# Fitting a minibinder to a bacterial deaminase domain

How can a small protein cover a greasy surface while also satisfying the charges and backbone groups scattered across it? This site, on a bacterial CMP/dCMP-type deaminase domain-containing protein, presents hydrophobic helix faces, loops with acidic side chains, and a strand available for hydrogen bonding. The starting binder has 63 residues and meets it with helices and a strand of its own.

Target sequence: MKKTTINNLSDPMNIAFMEAKKAFNKNEVPVGAVVTDINGDILAKAYNLVETNQDPTAHAEILAIKKATIILKNKYLIGCSLYVTLEPCPMCAAAIQYSK

Starting binder: DEEEEEEALRFASLFLKRGSKRALEIALVVFLVARRARMSPEEAIDSAMKYFIEENGRIYKFQ

Predicted starting complex, target first:
């Protein structure tokens, strides 16, 4: 069971919040995402760009996972954590599962 | 004021694109309460977004 101790938003979720604000300011669905490594350091951050990129799959979660795999040079994110400001849709949930 | 109401409606309506009506309703209520407490429009949006994230945010550990 996931720990729900995000009252006063943790540092990575605070960063995801700032990403969601960027999406809001661009009239995107205000969703942000952050991937951290095993030590809790920020690897990647992203926000929803569906309208901006004209890409129905350009969700914050997808973009953050893609950036993190490039940075780690690894298709799997084992030991990492994803912080997202909204419960993932079915597409993004599958992408999270594929990332391990 | 009218500008505040427009921003609140814009904030709220964007979440309908991902089908989260309940979280949208709660976030809107938090925004309006913050404005009655004399928060600036920016502070009220921040408060509403933070409340929304507390209710709907998720953390996934890859294993």
């Amino acid at each position: 069971m996931k720990k729900t101790t995000i009252n006063n938003l943790s540092d990575p979720m605070n960063i995801a919040f700032m990403e969601a604000k960027k999406a809001f300011n661009k009239n995107e669905v205000p969703v942000g995402a952050v991937v951290t490594d095993i030590n809790g350091d920020i690897l990647a951050k992203a926000y929803n760009l569906v309208e901006t990129n004209q890409d129905p799959t350009a969700h914050a979660e997808i973009l953050a996972i893609k950036k993190a795999t490039i940075i780690l040079k690894n298709k799997y994110l084992i030991g990492c954590s994803l912080y997202v400001t909204l419960e993932p849709c079915p597409m993004c949930a599958a992408a999270i599962q594929y990332s391990k | 004021d009218e500008e505040e109401e427009e921003e609140a409606l814009r904030f709220a309506s964007l979440f309908l694109k991902r089908g989260s009506k309940r979280a949208l309703e709660i976030a809107l209520v938090v925004f309006l309460v913050a404005r009655r407490a004399r928060m600036s429009p920016e502070e009220a949006i921040d408060s509403a977004m933070k409340y929304f994230i507390e209710e709907n945010g998720r953390i996934y550990k890859f294993q």

All structures and binding changes here are computed predictions, not measurements. Each mutant is made from and compared with the best design so far, called the parent sequence. Residues belong to the binder unless identified as the target's.

## 1. Q63N

A replacement must be at least as good as the parent sequence. Does Q63N clear that bar?

Yes, it is predicted to match, though a tie leaves the parent sequence in place. Gln63 and Asn63, at the binder's tail, both hydrogen-bond to target Lys100 backbone to backbone, so side-chain length probably matters little.

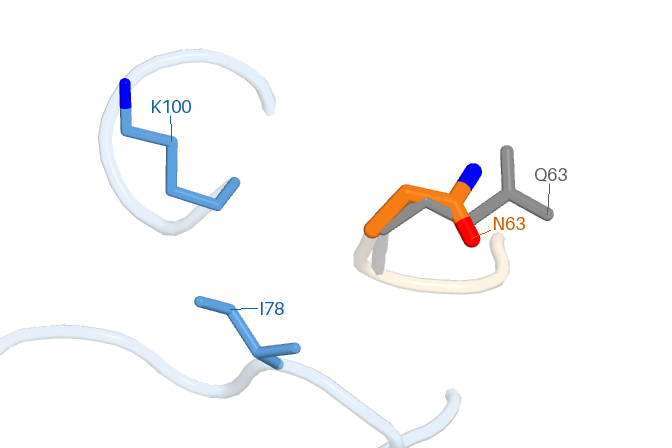
Q63N beside target Ile78 and Lys100, with the old side chain gray, the new one orange and target residues blue. In every panel, a dashed line is a polar contact in that particular model; the description keeps to bonds found in a majority of the models.

## 2. L14I/F15N

Is L14I/F15N better, worse or a tie?

Worse, by prediction. In the first helix, Leu14 touches target Phe24, Asn27, Glu28 and Pro30, whereas Ile14 trades Phe24 and Glu28 for Val29. Asn15 still meets target Pro30, but with a small polar group in place of a ring. Either mutation could weaken the hydrophobic fit.

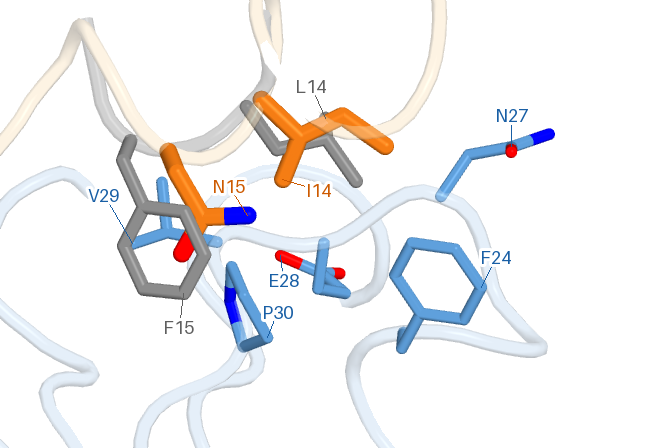
L14I/F15N near target Phe24, Asn27, Glu28, Val29 and Pro30.

## 3. F11L/Y60I

Would F11L/Y60I improve the binder?

Probably, yes: it is predicted to bind better and becomes the parent sequence. Leu11 keeps the first helix's contact with target Phe24 and adds Pro30. On the strand, Ile60 preserves Tyr60's backbone bond to target Leu82 and its contacts with Leu82, Pro88 and Ile96, while Phe62 newly reaches target Ile65. Isoleucine suits strands, but neither mutation can be credited alone.

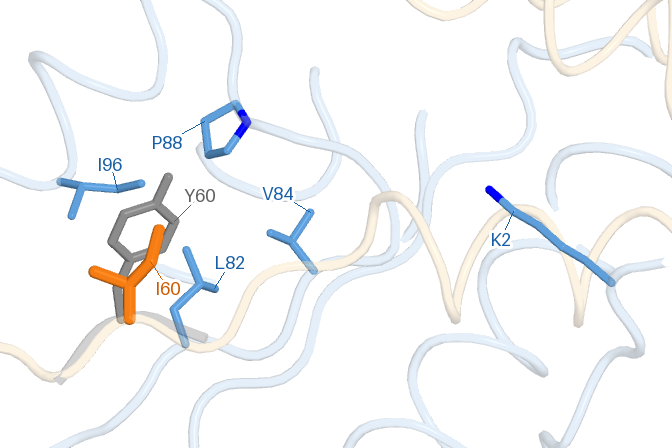
Y60I near target Leu82, Val84, Pro88 and Ile96.

## 4. K50L

Does K50L at least equal the parent sequence?

Yes, it draws level in the prediction and is not adopted. Lys50, in the third helix, lies against target Ile6 and Phe17; Leu50 retains only Phe17. Either a lysine's hydrocarbon stem or a leucine apparently serves here.

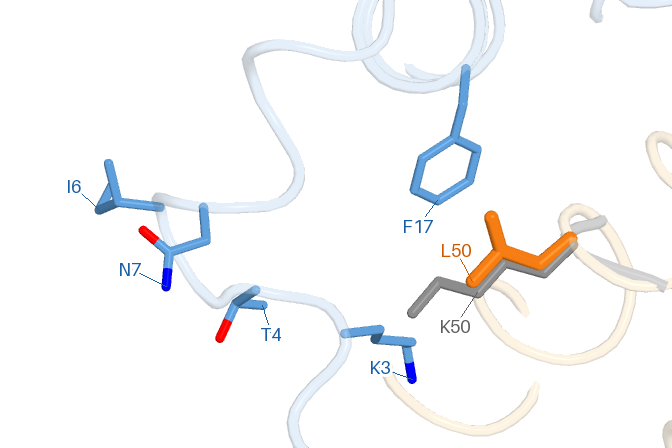
K50L near target Ile6 and Phe17.

## 5. Y51E

Which describes Y51E: better, worse or tied?

Worse, in the model. Neither Tyr51 nor Glu51, in the third helix, makes lasting contact with the target, so the contacts offer no explanation. Exchanging a ring for a charge might disturb the binder's own fold.

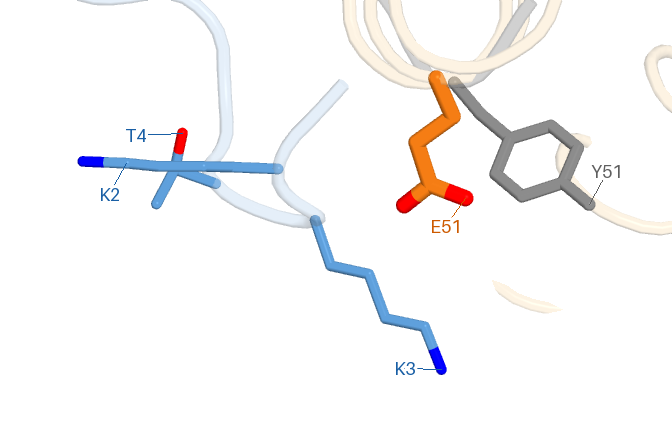
Y51E near target Lys2, Lys3 and Thr4.

## 6. R36V

Would R36V make the binder better?

Probably not; predicted binding looks unchanged, and Arg36 stays. Neither side chain at this second-helix position engages the target steadily. Lys17 loses a salt bridge to target Glu51 at no evident cost.

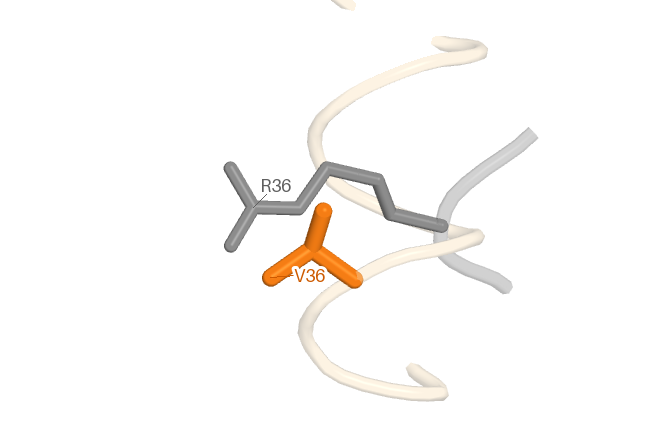
R36V with the old binder laid onto the new pose and no target residue close enough to draw.

## 7. K50F/E54S

Does K50F/E54S hold its own against the parent sequence?

No, it is predicted to fall short. Phe50 keeps target Ile6 but exchanges Phe17 for Leu9. Glu54 grazes target Thr5 and Leu9, and Ser54 only Leu9. Arg18 gains a hydrogen bond to target His59, while Asp46 loses contact with target Lys21. The third helix may sit less well, through either mutation.

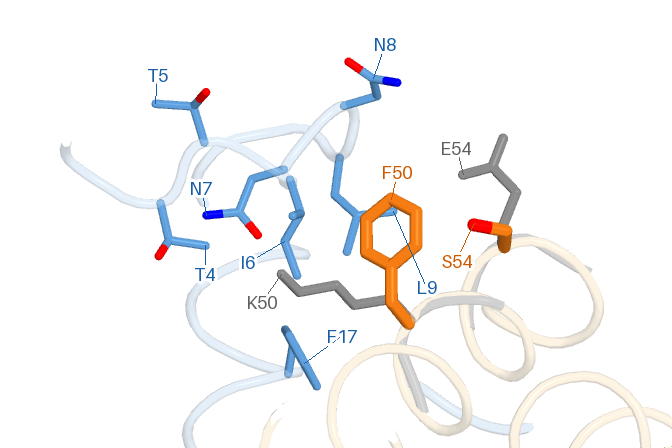
K50F/E54S near target Thr5, Ile6, Leu9 and Phe17.

## 8. K61L

Is K61L a gain, a loss or a tie?

A large predicted loss, with no reliable bound arrangement emerging. Lys61, on the strand, only brushes target Gly79, Cys80 and Ser81, which hardly explains so big an effect. Its neighbors both hydrogen-bond to the target's backbone, so the mutation may unsettle that pairing.

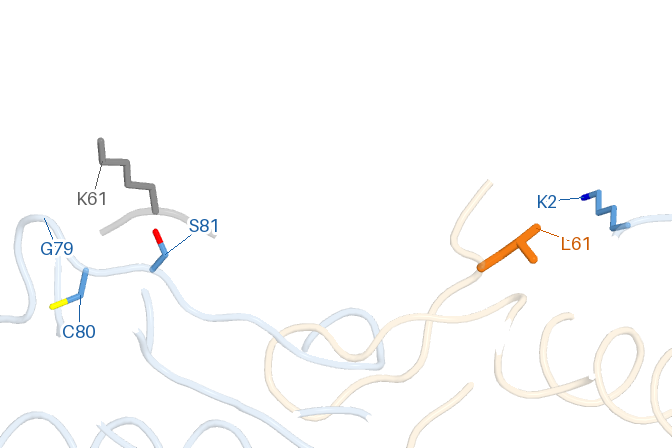
K61L laid onto the earlier design's pose, near target Gly79, Cys80 and Ser81.

## 9. I59V

Would I59V strengthen binding?

Probably not; the prediction barely moves, so Ile59 remains. Both β-branched side chains rest against target Tyr83, suggesting that the extra carbon is dispensable. Added contacts from Lys17 to target Val29 and Lys50 to target Leu9 bring no clear benefit.

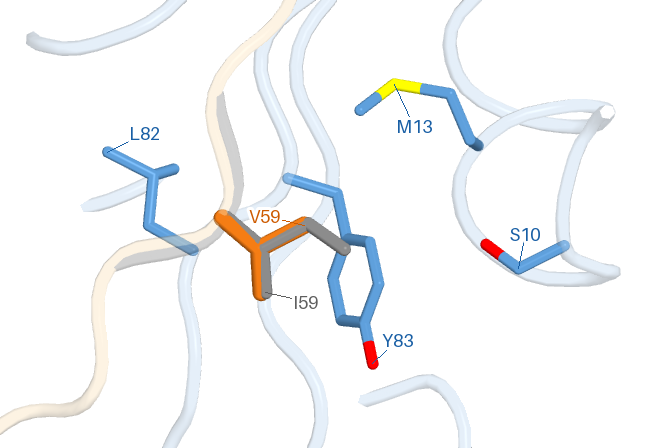
I59V near target Met13, Leu82 and Tyr83.

## 10. F15Y/K50L/Q63N

Is F15Y/K50L/Q63N at least as good as the parent sequence?

Yes, it is predicted to surpass it, and all three mutations carry forward. Tyr15 keeps Phe15's contact with target Pro30 but here loses Leu86. Leu50 holds target Phe17 and gives up Ile6, while Asn63 keeps the backbone bond to target Lys100. The contacts do not explain the gain. K50L and Q63N each tied earlier, which hints at Tyr15, but a combined effect is also possible.

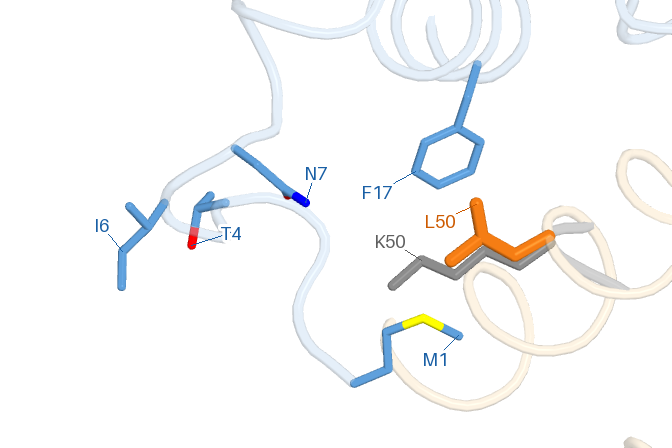
K50L near target Ile6 and Phe17.

## 11. E6R

Does E6R come out better, worse or tied?

Tied, as computed, and Glu6 stays. Neither glutamate nor arginine this early in the first helix holds on to the target, which probably explains why reversing the charge is tolerated.

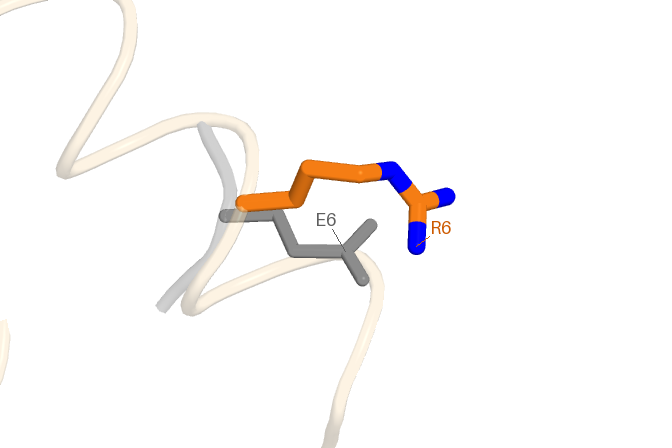
E6R, with no target residue close enough to draw.

## 12. L14F

Would L14F help?

Probably not; predicted binding is far worse. Leu14 nestles among target Phe24, Asn27, Glu28 and Pro30, but Phe14 reaches only Asn27. Arg18 also loses its contact with target His59 and its salt bridge to Glu61. The ring may be too bulky, shifting the first helix.

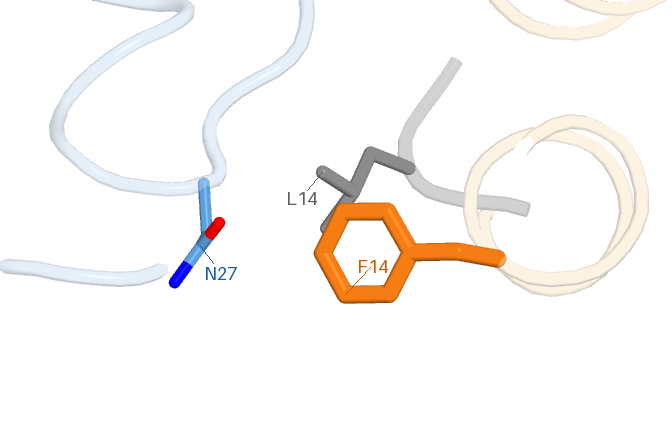
L14F near target Asn27, with the old binder laid onto the new pose.

## 13. F52V

Does F52V meet the standard of the parent sequence?

Yes, it is predicted to exceed it and takes its place. Phe52, in the third helix, presses against target Leu86, while Val52 only skims Thr85 and Leu86. Asn56 now contacts target Leu86, so removing bulk may let the end of this helix settle more comfortably.

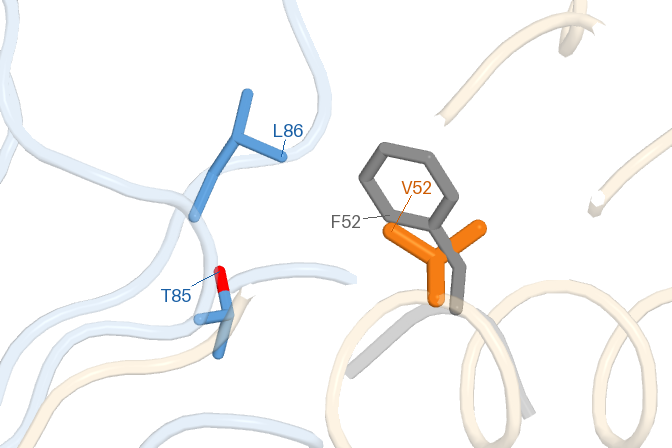
F52V beside target Thr85 and Leu86.

## 14. L11Y

How does L11Y rate: better, worse or tied?

Better, by prediction, and it becomes the parent sequence. Tyr11 keeps target Phe24 but gives up Pro30, which Met49 now reaches. Arg10 loses its contact and hydrogen bond with target Phe24, and Leu14 loses target Asn27. Ring-to-ring contact may help, but the starting Phe11 offered that too, so the cause is uncertain.

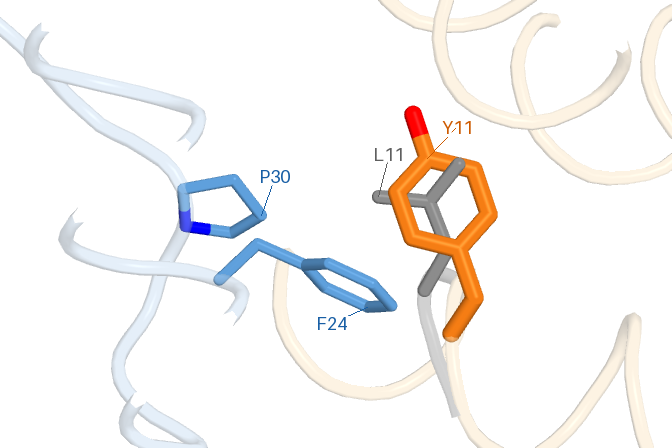
L11Y near target Phe24 and Pro30.

## 15. V30L/I60F/K61S

Would V30L/I60F/K61S make a better binder?

Probably not; it looks far worse in the model. Position 30, in the second helix, stays clear of the target. Phe60 keeps the backbone bond and adds contacts with target Leu82 and Val84, but Phe62 loses target Ile65. Ser61 grazes target Cys80 and Ser81, no longer Gly79. The K61L result casts suspicion on losing Lys61, though any of the three could contribute.

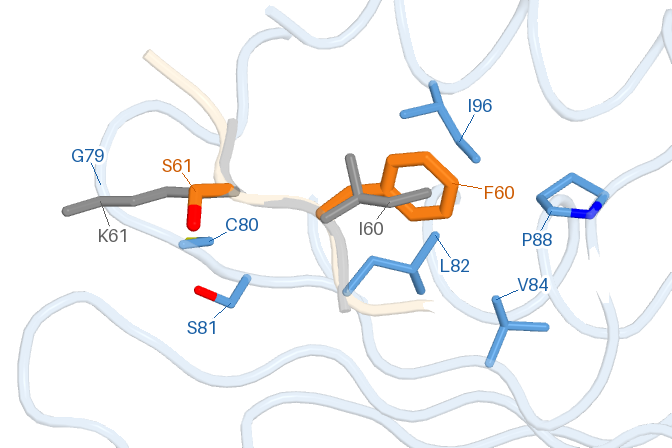
I60F/K61S near target Gly79, Cys80, Ser81, Leu82, Val84, Pro88 and Ile96.

## 16. R18S/N56S

Can R18S/N56S match the parent sequence?

No, it is predicted to fall far short. Arg18, in the first helix, runs along target Val29, Val31, His59 and Leu86 and forms a salt bridge with Glu61. Ser18 merely brushes Val29 and Leu86. Ser56 keeps the backbone bond to target Glu87 but loses Leu86. Losing arginine's reach and charge is a likely cause, although it is not tested alone.

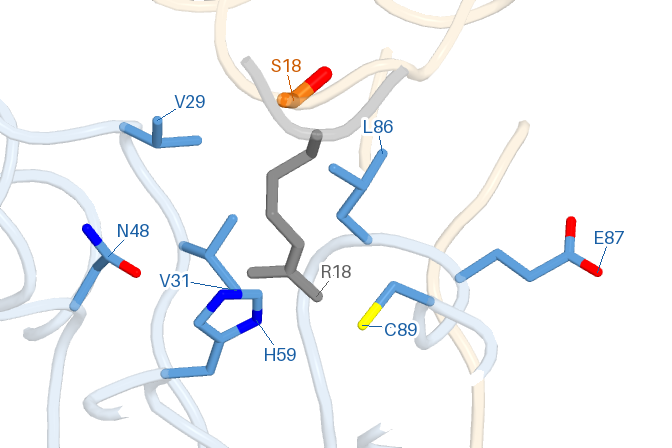
R18S near target Val29, Val31, His59 and Leu86.

## 17. A34K/I53A

Is A34K/I53A better, worse or level?

Worse, as modelled. Position 34, in the second helix, has no lasting target contact either way. Ile53, in the third, covers target Met13, Phe17 and Thr85, whereas Ala53 meets Leu9 and Thr85. Asp46 also loses target Phe17. Alanine may underfill this hydrophobic patch, though Lys34 could share the blame.

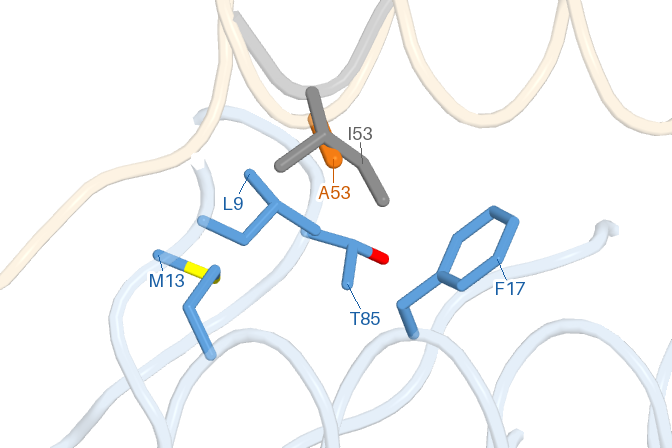
I53A near target Leu9, Met13, Phe17 and Thr85.

## 18. K17G/R18H/A37N

Would K17G/R18H/A37N improve binding?

Probably not; the prediction is far worse. Gly17 loses the salt bridge to target Glu51 and scarcely reaches Val29. His18 keeps target Leu86 and hydrogen-bonds to the Glu87 backbone, but loses Val29, Val31, His59 and the Glu61 salt bridge. Position 37 stays away from the target. Lost positive charge plausibly hurts, and glycine may also loosen the helix.

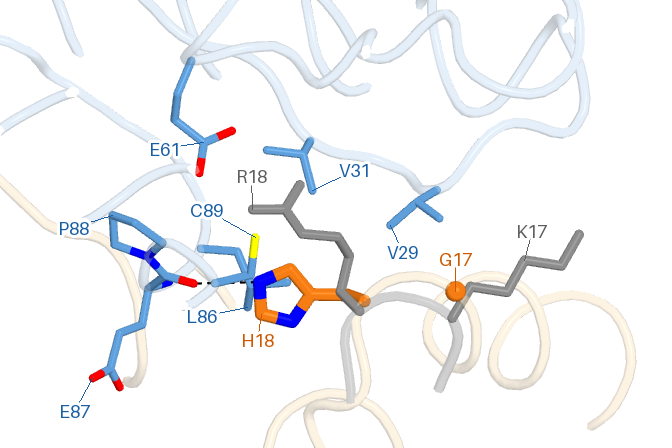
K17G/R18H near target Val29, Val31, Glu61, Leu86 and Glu87.

## What this target wants

The best design is mutant 14, which differs from the start by F11Y/F15Y/K50L/F52V/Y60I/Q63N. It is predicted to bind far better than the starting binder, with a confidently modelled interface.

Final binder: DEEEEEEALRYASLYLKRGSKRALEIALVVFLVARRARMSPEEAIDSAMLYVIEENGRIIKFN

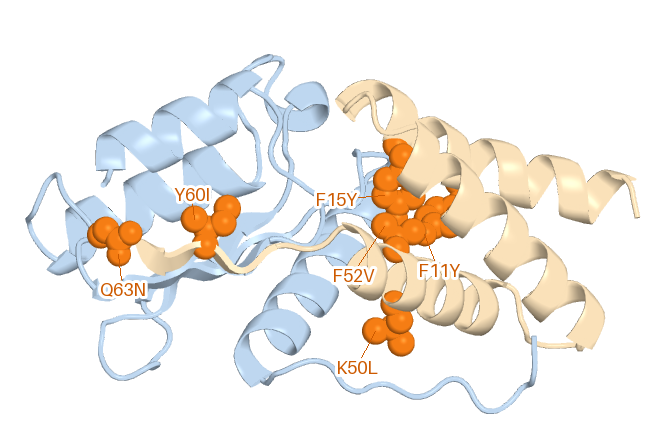
The final complex, with the target pale blue, the binder pale orange and side chains that differ from the start as orange spheres.

In the first helix, the predictions favor Tyr11, Leu14 and Tyr15 around target Phe24 and Pro30, with long, positive Arg18 reaching target Glu61. In the third, the modelled interface places hydrophobic Ile45, Met49, Leu50 and Ile53 along the target helix spanning Met13 to Phe24, with Asp46 paired to target Lys21. Valine is favored over phenylalanine at position 52.

The strand pairs with the target's backbone through Arg58, Ile60 and Phe62. Arg58 adds a salt bridge to target Glu87, and Phe62 sits among target Ile65, Leu77, Leu82 and Ile96. Ile45, Asp46, Met49, Arg58 and Phe62 are never mutated, so their roles rest on modelled contacts alone.

The predictions argue against phenylalanine at 14, glutamate at 51 and leucine at 61, even though the last two positions have little or no direct hold on the target. Less directly, they warn against replacing Arg18 or Ile53 with shorter side chains.